The starting design is a nanobody of 119 residues, modelled against a DUF3717 domain-containing protein from Burkholderia. The target sequence may be just one domain of that protein.

Target sequence: MEASVVSIEQVEAAINAWRARRPSTDGDAKLCREARLLAEPYAWMIMNRQAQIALAALTDEQRTALDGRSV

Starting nanobody: QVQLVESGGGLVQAGGSLRLSCAASGSISSYRIVGWYRQAPGKQRELVATITREGTTGYADSVKGRFTISRDNAKNTVYLQMNSLKPEDTAVYYCRHVSGFIRDGPGYWGQGTQVTVSS

The predicted pose of the binder on its target:
Amino acid sequence: MEASVVSIEQVEAAINAWRARRPSTDGDAKLCREARLLAEPYAWMIMNRQAQIALAALTDEQRTALDGRSV
Amino acid sequence: QVQLVESGGGLVQAGGSLRLSCAASGSISSYRIVGWYRQAPGKQRELVATITREGTTGYADSVKGRFTISRDNAKNTVYLQMNSLKPEDTAVYYCRHVSGFIRDGPGYWGQGTQVTVSS
Repeated sequence: MEASVVSIEQVEAAINAWRARRPSTDGDAKLCREARLLAEPYAWMIMNRQAQIALAALTDEQRTALDGRSV
Repeated sequence: QVQLVESGGGLVQAGGSLRLSCAASGSISSYRIVGWYRQAPGKQRELVATITREGTTGYADSVKGRFTISRDNAKNTVYLQMNSLKPEDTAVYYCRHVSGFIRDGPGYWGQGTQVTVSS
């Protein structure tokens, strides 16, 4: 059964998986679309000290990116 | 060392606009995240907007579509453009810089800037 929440570690792992799969083309920190979509909830969770976020709070595209599927 | 100066607050009528600035002096690490927070009297401080070094933004639902956070890397400054202001936006606004994922306790806060929205 899929969990109703996602941990910050899961979001970070997904960002890093996308960074490895689609490395930045130039400069530091240009993220692919999927990683950029996940960077939004990631930054929010860090700044708001949230260890988890509800799946319902993510957009469909963010959930797709979290699952490792191309957007 | 990083020092933070908020500015741009003031008194404005409902429906009006203000732009807040958060200027940092000194060096900022590569993975700094900047957030704007606000605290109304008798309430807890709440996160309003975030921006990453790469420019990815996030907003509280209460301000989406009205507030825009932006970053000017050359000036080492983060802005909060506040449009369609409402009396419930009245608060002291603070900026905060943090170094990525590492917990920094309360982090680095500015002194705050008062925003008062009259009806």

Residues are numbered sequentially along each chain, not by an antibody scheme. Nothing here is measured: the structures are predicted, and each outcome comes from a computed assessment of the interface.

The nanobody sits against a helical face of the target, centred on target M47. Binder I33 in CDR1, T50 in CDR2, V98 in CDR3 and framework residues Y37 and L47 all pack on this methionine, and Y37 also hydrogen-bonds to its backbone. Binder L47, T50 and A60 lie against target W44. Farther out, binder T56 rests on target A39 and E40, F101 touches target I8 and I46, and R53 forms a salt bridge with target D28. Target R49 hydrogen-bonds to the backbone of binder G105 but also lies near the like-charged binder R96.

This is the first working design. Each variant is made from the working design and compared with it.

## Variant 1

What follows from changing T to E at position 50 in CDR2 and G to L at position 105 in CDR3?

Result: The modelled interface deteriorates. No reliable pose emerges, so only the old contacts offer clues. A charged glutamate probably suits target W44 and M47 poorly, while leucine may strain the backbone that hydrogen-bonds to target R49.

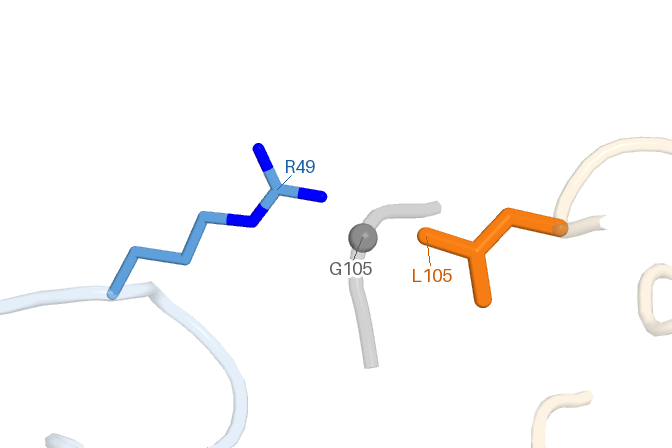
G to L at position 105 near target R49, laid onto the earlier pose, with the old side chain gray, the new one orange and target residues blue. Each close-up shows one of several predicted models, with close polar atoms joined by dashes; the text counts only contacts that most of the models share.

## Variant 2

How does the design fare with T to I at position 57 in CDR2, plus R to H at position 96 and F to H at position 101 in CDR3?

Result: Predicted affinity falls, and the binder's placement becomes uncertain. Binder T57 only grazes target E40. Replacing R96 could ease repulsion from target R49, but histidine at 101 is a more polar partner than phenylalanine for target I8 and I46.

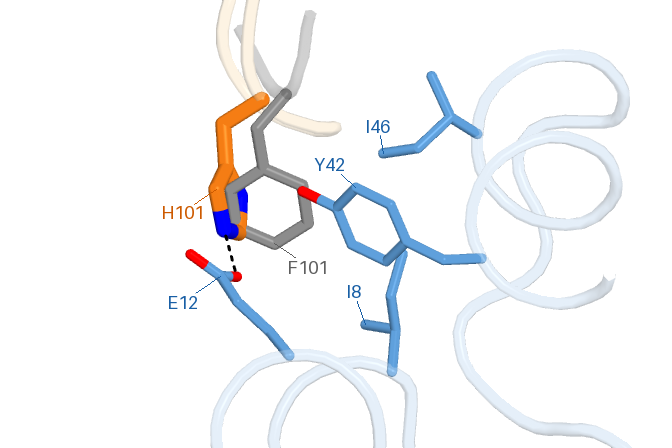
F to H at position 101, with target I8, E12, Y42 and I46.

## Variant 3

What about Y to N at position 31 in CDR1, together with G to D at position 58 in CDR2?

Result: This is a predicted loss, with no dependable pose. Binder Y31 has no consistent target contact to lose. G58 lies at the edge of target E40 and W44, where an aspartate could be repelled by the glutamate.

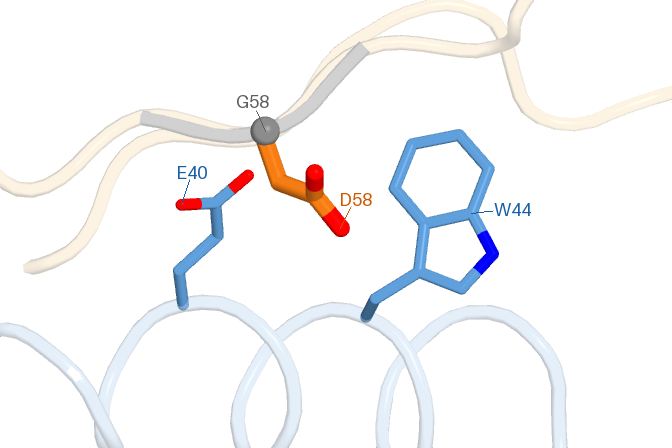
G to D at position 58, laid onto the earlier pose near target E40 and W44.

## Variant 4

Suppose the changes span the CDRs: I to V at position 33, Y to R at position 59 and G to A at position 100. What happens?

Result: The modelled interface deteriorates, and the pose is unresolved. Binder Y59 and G100 have little or no target contact, whereas I33 packs on target A43, I46 and M47. Valine is one carbon smaller and may fill that space less well.

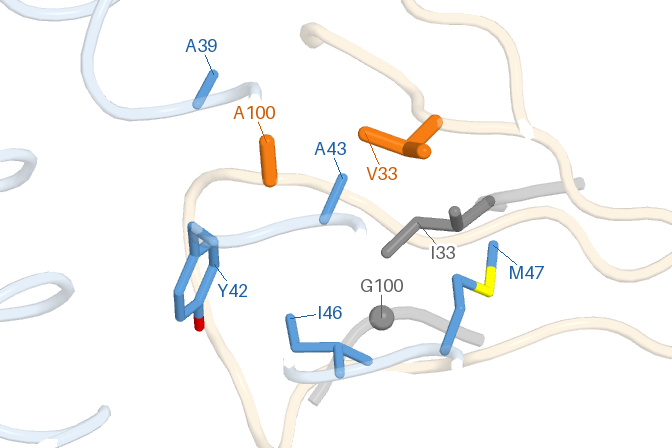
I to V at position 33 and G to A at position 100, with target A39, Y42, A43, I46 and M47.

## Variant 5

How does CDR1 respond to I to M at position 33 and G to Y at position 35?

Result: Predicted affinity falls, with no trustworthy pose. Methionine stays hydrophobic but lacks the branched shape that isoleucine presents to the target helix. Binder G35 already brushes target M47, so there may be no room for a tyrosine ring.

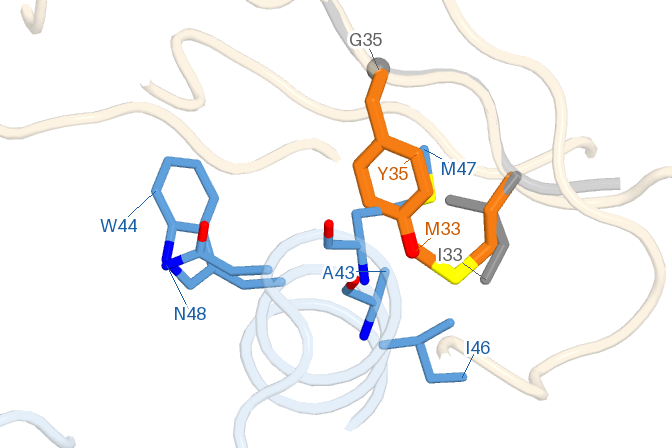
I to M at position 33 and G to Y at position 35, laid onto the earlier pose by target A43, W44, I46, M47 and N48.

## Variant 6

What do I to L at position 33 in CDR1 and V to M at position 98 in CDR3 do?

Result: They bring a predicted loss and leave the pose uncertain. Both original residues pack on target M47, and both branch close to the backbone, unlike their replacements. Since the new side chains are also hydrophobic, shape seems to matter here.

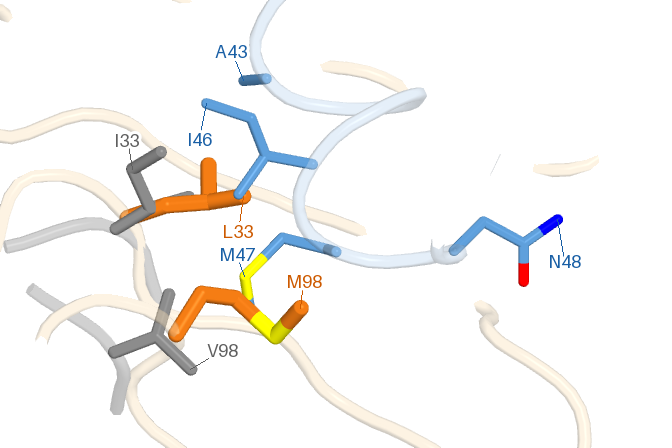
I to L at position 33 and V to M at position 98, laid onto the earlier pose by target A43, I46, M47 and N48.

## Variant 7

Where do S to T at position 30 and G to E at position 35 in CDR1 lead, combined with T to E at position 56 in CDR2?

Result: The modelled interface deteriorates, and no pose can be trusted. Binder S30 makes no lasting target contact. Glutamate at 35 would crowd a charge against target M47, and glutamate at 56 would face the acidic target E40. Either could be costly.

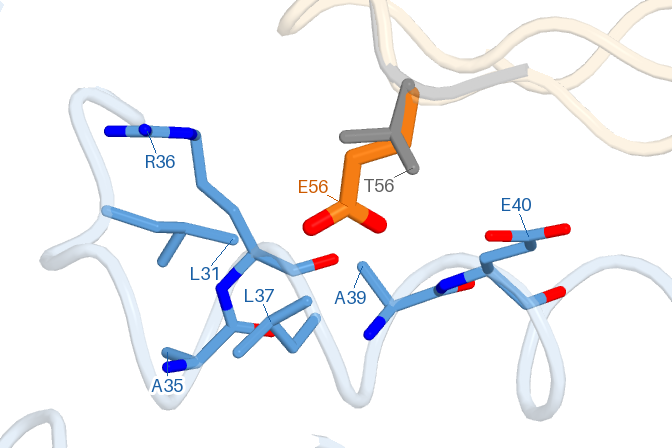
T to E at position 56, laid onto the earlier pose among target L31, A35, R36, L37, A39 and E40.

## Variant 8

What comes of E to P at position 54 and G to D at position 58 in CDR2, with P to K at position 106 in CDR3?

Result: Predicted affinity falls, again without a settled pose. Binder E54 only skims target A29, but proline could reshape the loop. Aspartate at 58 and lysine at 106 would each approach a like charge, target E40 and R49 respectively.

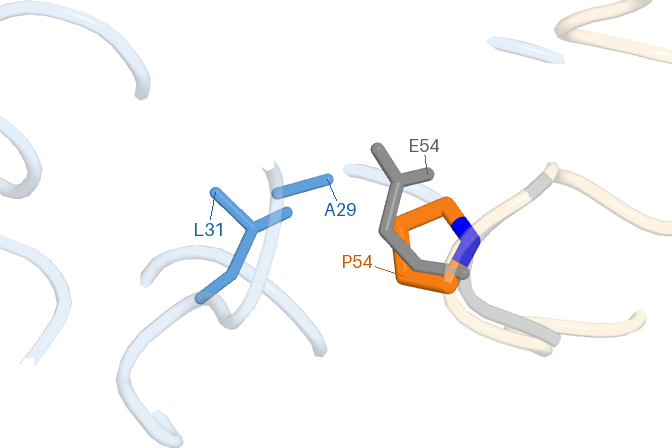
E to P at position 54, laid onto the earlier pose near target A29 and L31.

## Variant 9

How does the binder take T to Y at position 50 in CDR2, with R to V at position 96 and V to I at position 98 in CDR3?

Result: The outcome is a predicted loss, and the placement is unreliable. Valine at 96 removes the charge near target R49, but tyrosine and isoleucine both add bulk against target M47. Crowding may outweigh any relief.

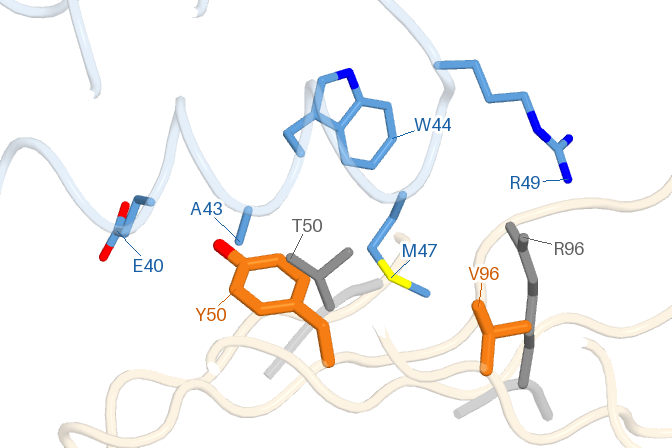
T to Y at position 50 and R to V at position 96, with target E40, A43, W44, M47 and R49.

## Variant 10

What is the effect of T to V at position 56 and G to K at position 58, both in CDR2?

Result: The modelled interface improves greatly. Valine, similar in shape to threonine but nonpolar, keeps the packing on target A39 and E40 and adds target R36. Where glycine hardly touched, lysine lays its chain against target E40 and W44 and forms a salt bridge with E40. Binder E54 also gains a backbone hydrogen bond to target R36.

Lysine plausibly suits this spot because its hydrocarbon stem can cover the tryptophan while its tip meets the acid. Neither change is tested alone, so they share the credit. This variant becomes the working design.

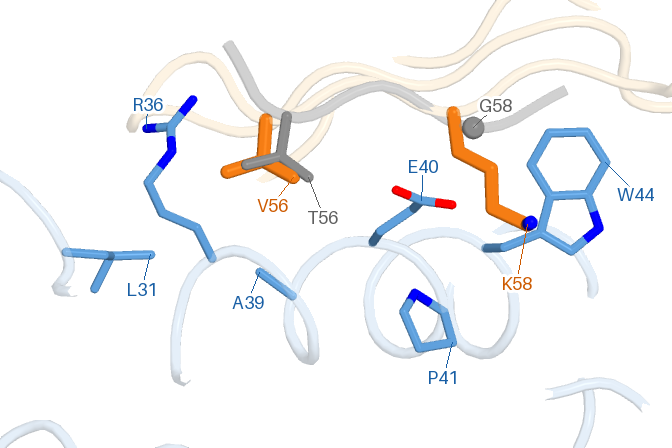
T to V at position 56 and G to K at position 58, with target L31, R36, A39, E40, P41 and W44.

## Variant 11

Staying in CDR2, what follows from T to L at position 50 and K to R at position 58?

Result: Predicted affinity falls sharply. Leucine keeps threonine's packing on target W44 and M47 and reaches A43, while arginine retains the packing and salt bridge of lysine. Binder A60, however, loses contact with target W44. The larger side chains may disturb the fit there, though the contacts hardly explain so large a drop.

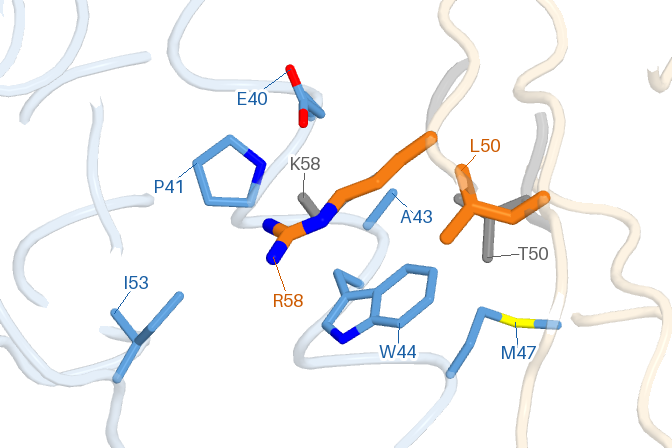
K to R at position 58 and T to L at position 50, with target E40, P41, A43, W44, M47 and I53.

## Variant 12

What happens with I to T at position 33 in CDR1, plus R to K at position 96 and I to L at position 102 in CDR3?

Result: There is a large predicted loss. Threonine at 33 keeps target A43 and M47 but gives up I46. Residue 102 also leaves I46, moving to target I15 and Y42. Lysine at 96 packs on target M47, as the working design's arginine does, without the close approach to target R49.

Binder R53 and F101 pick up target A29 and L31 respectively, but E54 loses its hydrogen bond and V56 slips off target R36 and A39. The binder appears to shift, weakening both the central packing and the hold of CDR2.

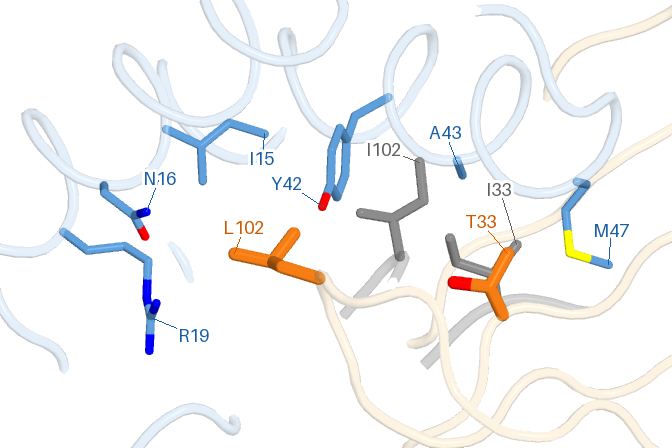
I to L at position 102 and I to T at position 33, with the old binder laid onto the new pose by target I15, N16, R19, Y42, A43 and M47.

## Variant 13

How about V to T at position 34 in CDR1, with G to D at position 55 and Y to R at position 59 in CDR2?

Result: Predicted affinity rises. Before and after, these positions only graze target M47, R36 and W44 respectively, so the contacts do not explain the gain. Aspartate may benefit from the positive charge of target R36, but no salt bridge appears. The change at 59 was also part of variant 4, showing that a loss need not count against every change in a group. This variant becomes the working design.

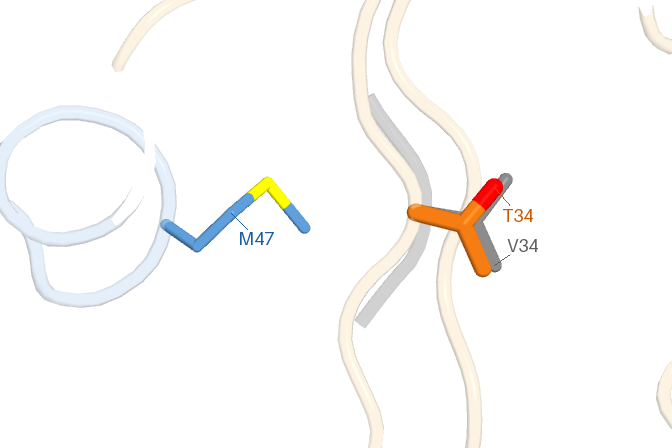
V to T at position 34, beside target M47.

## Variant 14

What do two tyrosines bring, through I to Y at position 33 in CDR1 and K to Y at position 58 in CDR2?

Result: The modelled interface deteriorates severely, leaving no credible pose. A ring at 33 may be too large for isoleucine's place against target A43, I46 and M47. Tyrosine at 58 cannot form lysine's salt bridge with target E40.

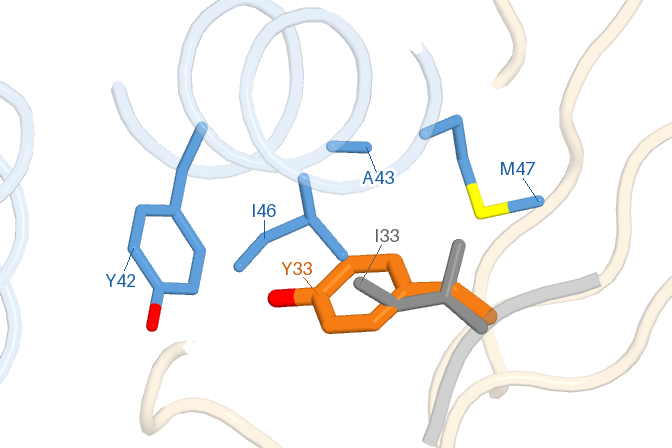
I to Y at position 33, with target Y42, A43, I46 and M47.

## Variant 15

What results from T to L at position 52 in CDR2, with F to I at position 101 and I to S at position 102 in CDR3?

Result: Predicted affinity falls. Leucine packs on target A39 and A43, which threonine only brushed. In the working design, binder F101 and I102 no longer hold steady target contacts. The new I101 packs on target Y42 and makes a backbone hydrogen bond with it, while S102 grazes Y42 and I46.

Meanwhile, binder E54 loses its packing on target L31 and its hydrogen bond to R36. Binder R53 takes over L31 and hydrogen-bonds to the backbone of target A29, but nears the like-charged target R19. This rearrangement may cost more than the new packing earns.

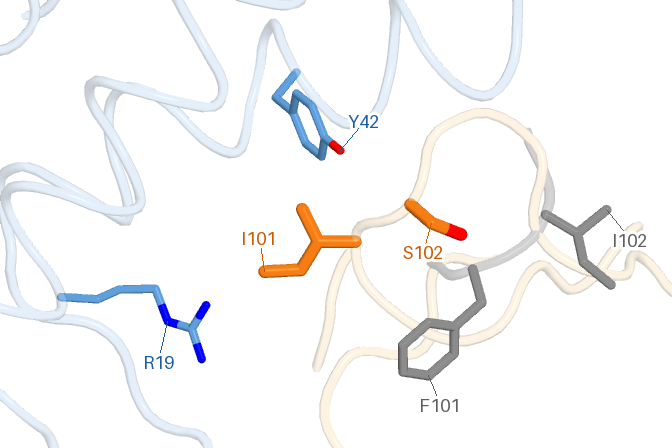
F to I at position 101 and I to S at position 102, with the old binder laid onto the new pose by target R19 and Y42.

## Variant 16

And if T to L at position 52 in CDR2 is paired with V to H at position 98 in CDR3?

Result: The pairing gives a predicted loss. Leucine packs on target A43, histidine adds target I46 to valine's contact with M47, and binder D55 gains a salt bridge with target R36. Yet binder E54 again loses target L31 and R36, while R53 moves onto target A29 and L31. Both variants with L52 share this shift, suggesting that bulk there displaces CDR2, although the change is never isolated.

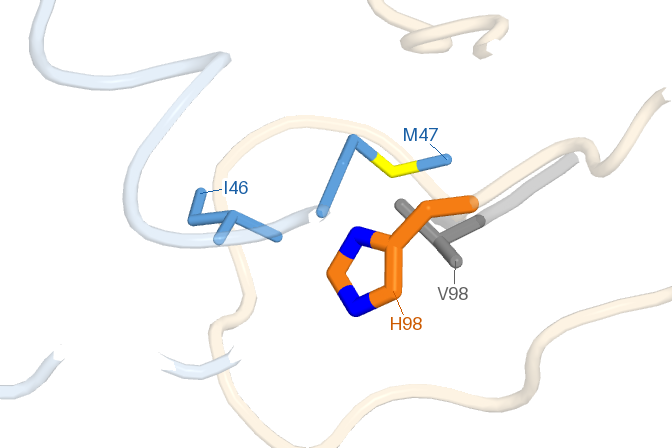
V to H at position 98, with target I46 and M47.

## What the target wants

The best design overall is variant 13, a large predicted gain over the start, with a confidently modelled interface. It carries T to V at position 56 and G to K at position 58, followed by V to T at position 34, G to D at position 55 and Y to R at position 59.

Final sequence: QVQLVESGGGLVQAGGSLRLSCAASGSISSYRITGWYRQAPGKQRELVATITREDVTKRADSVKGRFTISRDNAKNTVYLQMNSLKPEDTAVYYCRHVSGFIRDGPGYWGQGTQVTVSS

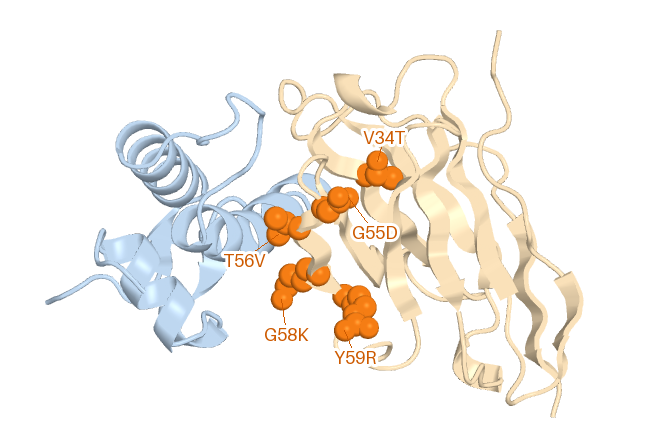
The final complex, with the target pale blue, the binder pale orange and the side chains that differ from the start as orange spheres.

The predictions favor a close-fitting, largely nonpolar centre over target A43, W44, I46 and M47. That means a branched isoleucine at binder position 33, a compact threonine at 50, valine at 98 and glycine at 35, supported by framework Y37, L47 and A60. Every variant altering 33, 35, 50 or 98 is a predicted loss, although each includes other changes.

Along CDR2, they favor a small hydrophobic residue at 56 against target R36, A39 and E40, together with lysine at 58 to cover target W44 and pair with E40. They also favor a loop shape that keeps binder E54 on target L31 and R36. At the rim, binder R103 forms a salt bridge with target E9, while the like-charge pairing of binder R96 and target R49 is tolerated.

The predictions argue against acidic side chains facing target E40, added bulk or charge on target M47, and a larger residue at binder position 52. Extra contacts do not appear to pay when they disturb the existing fit.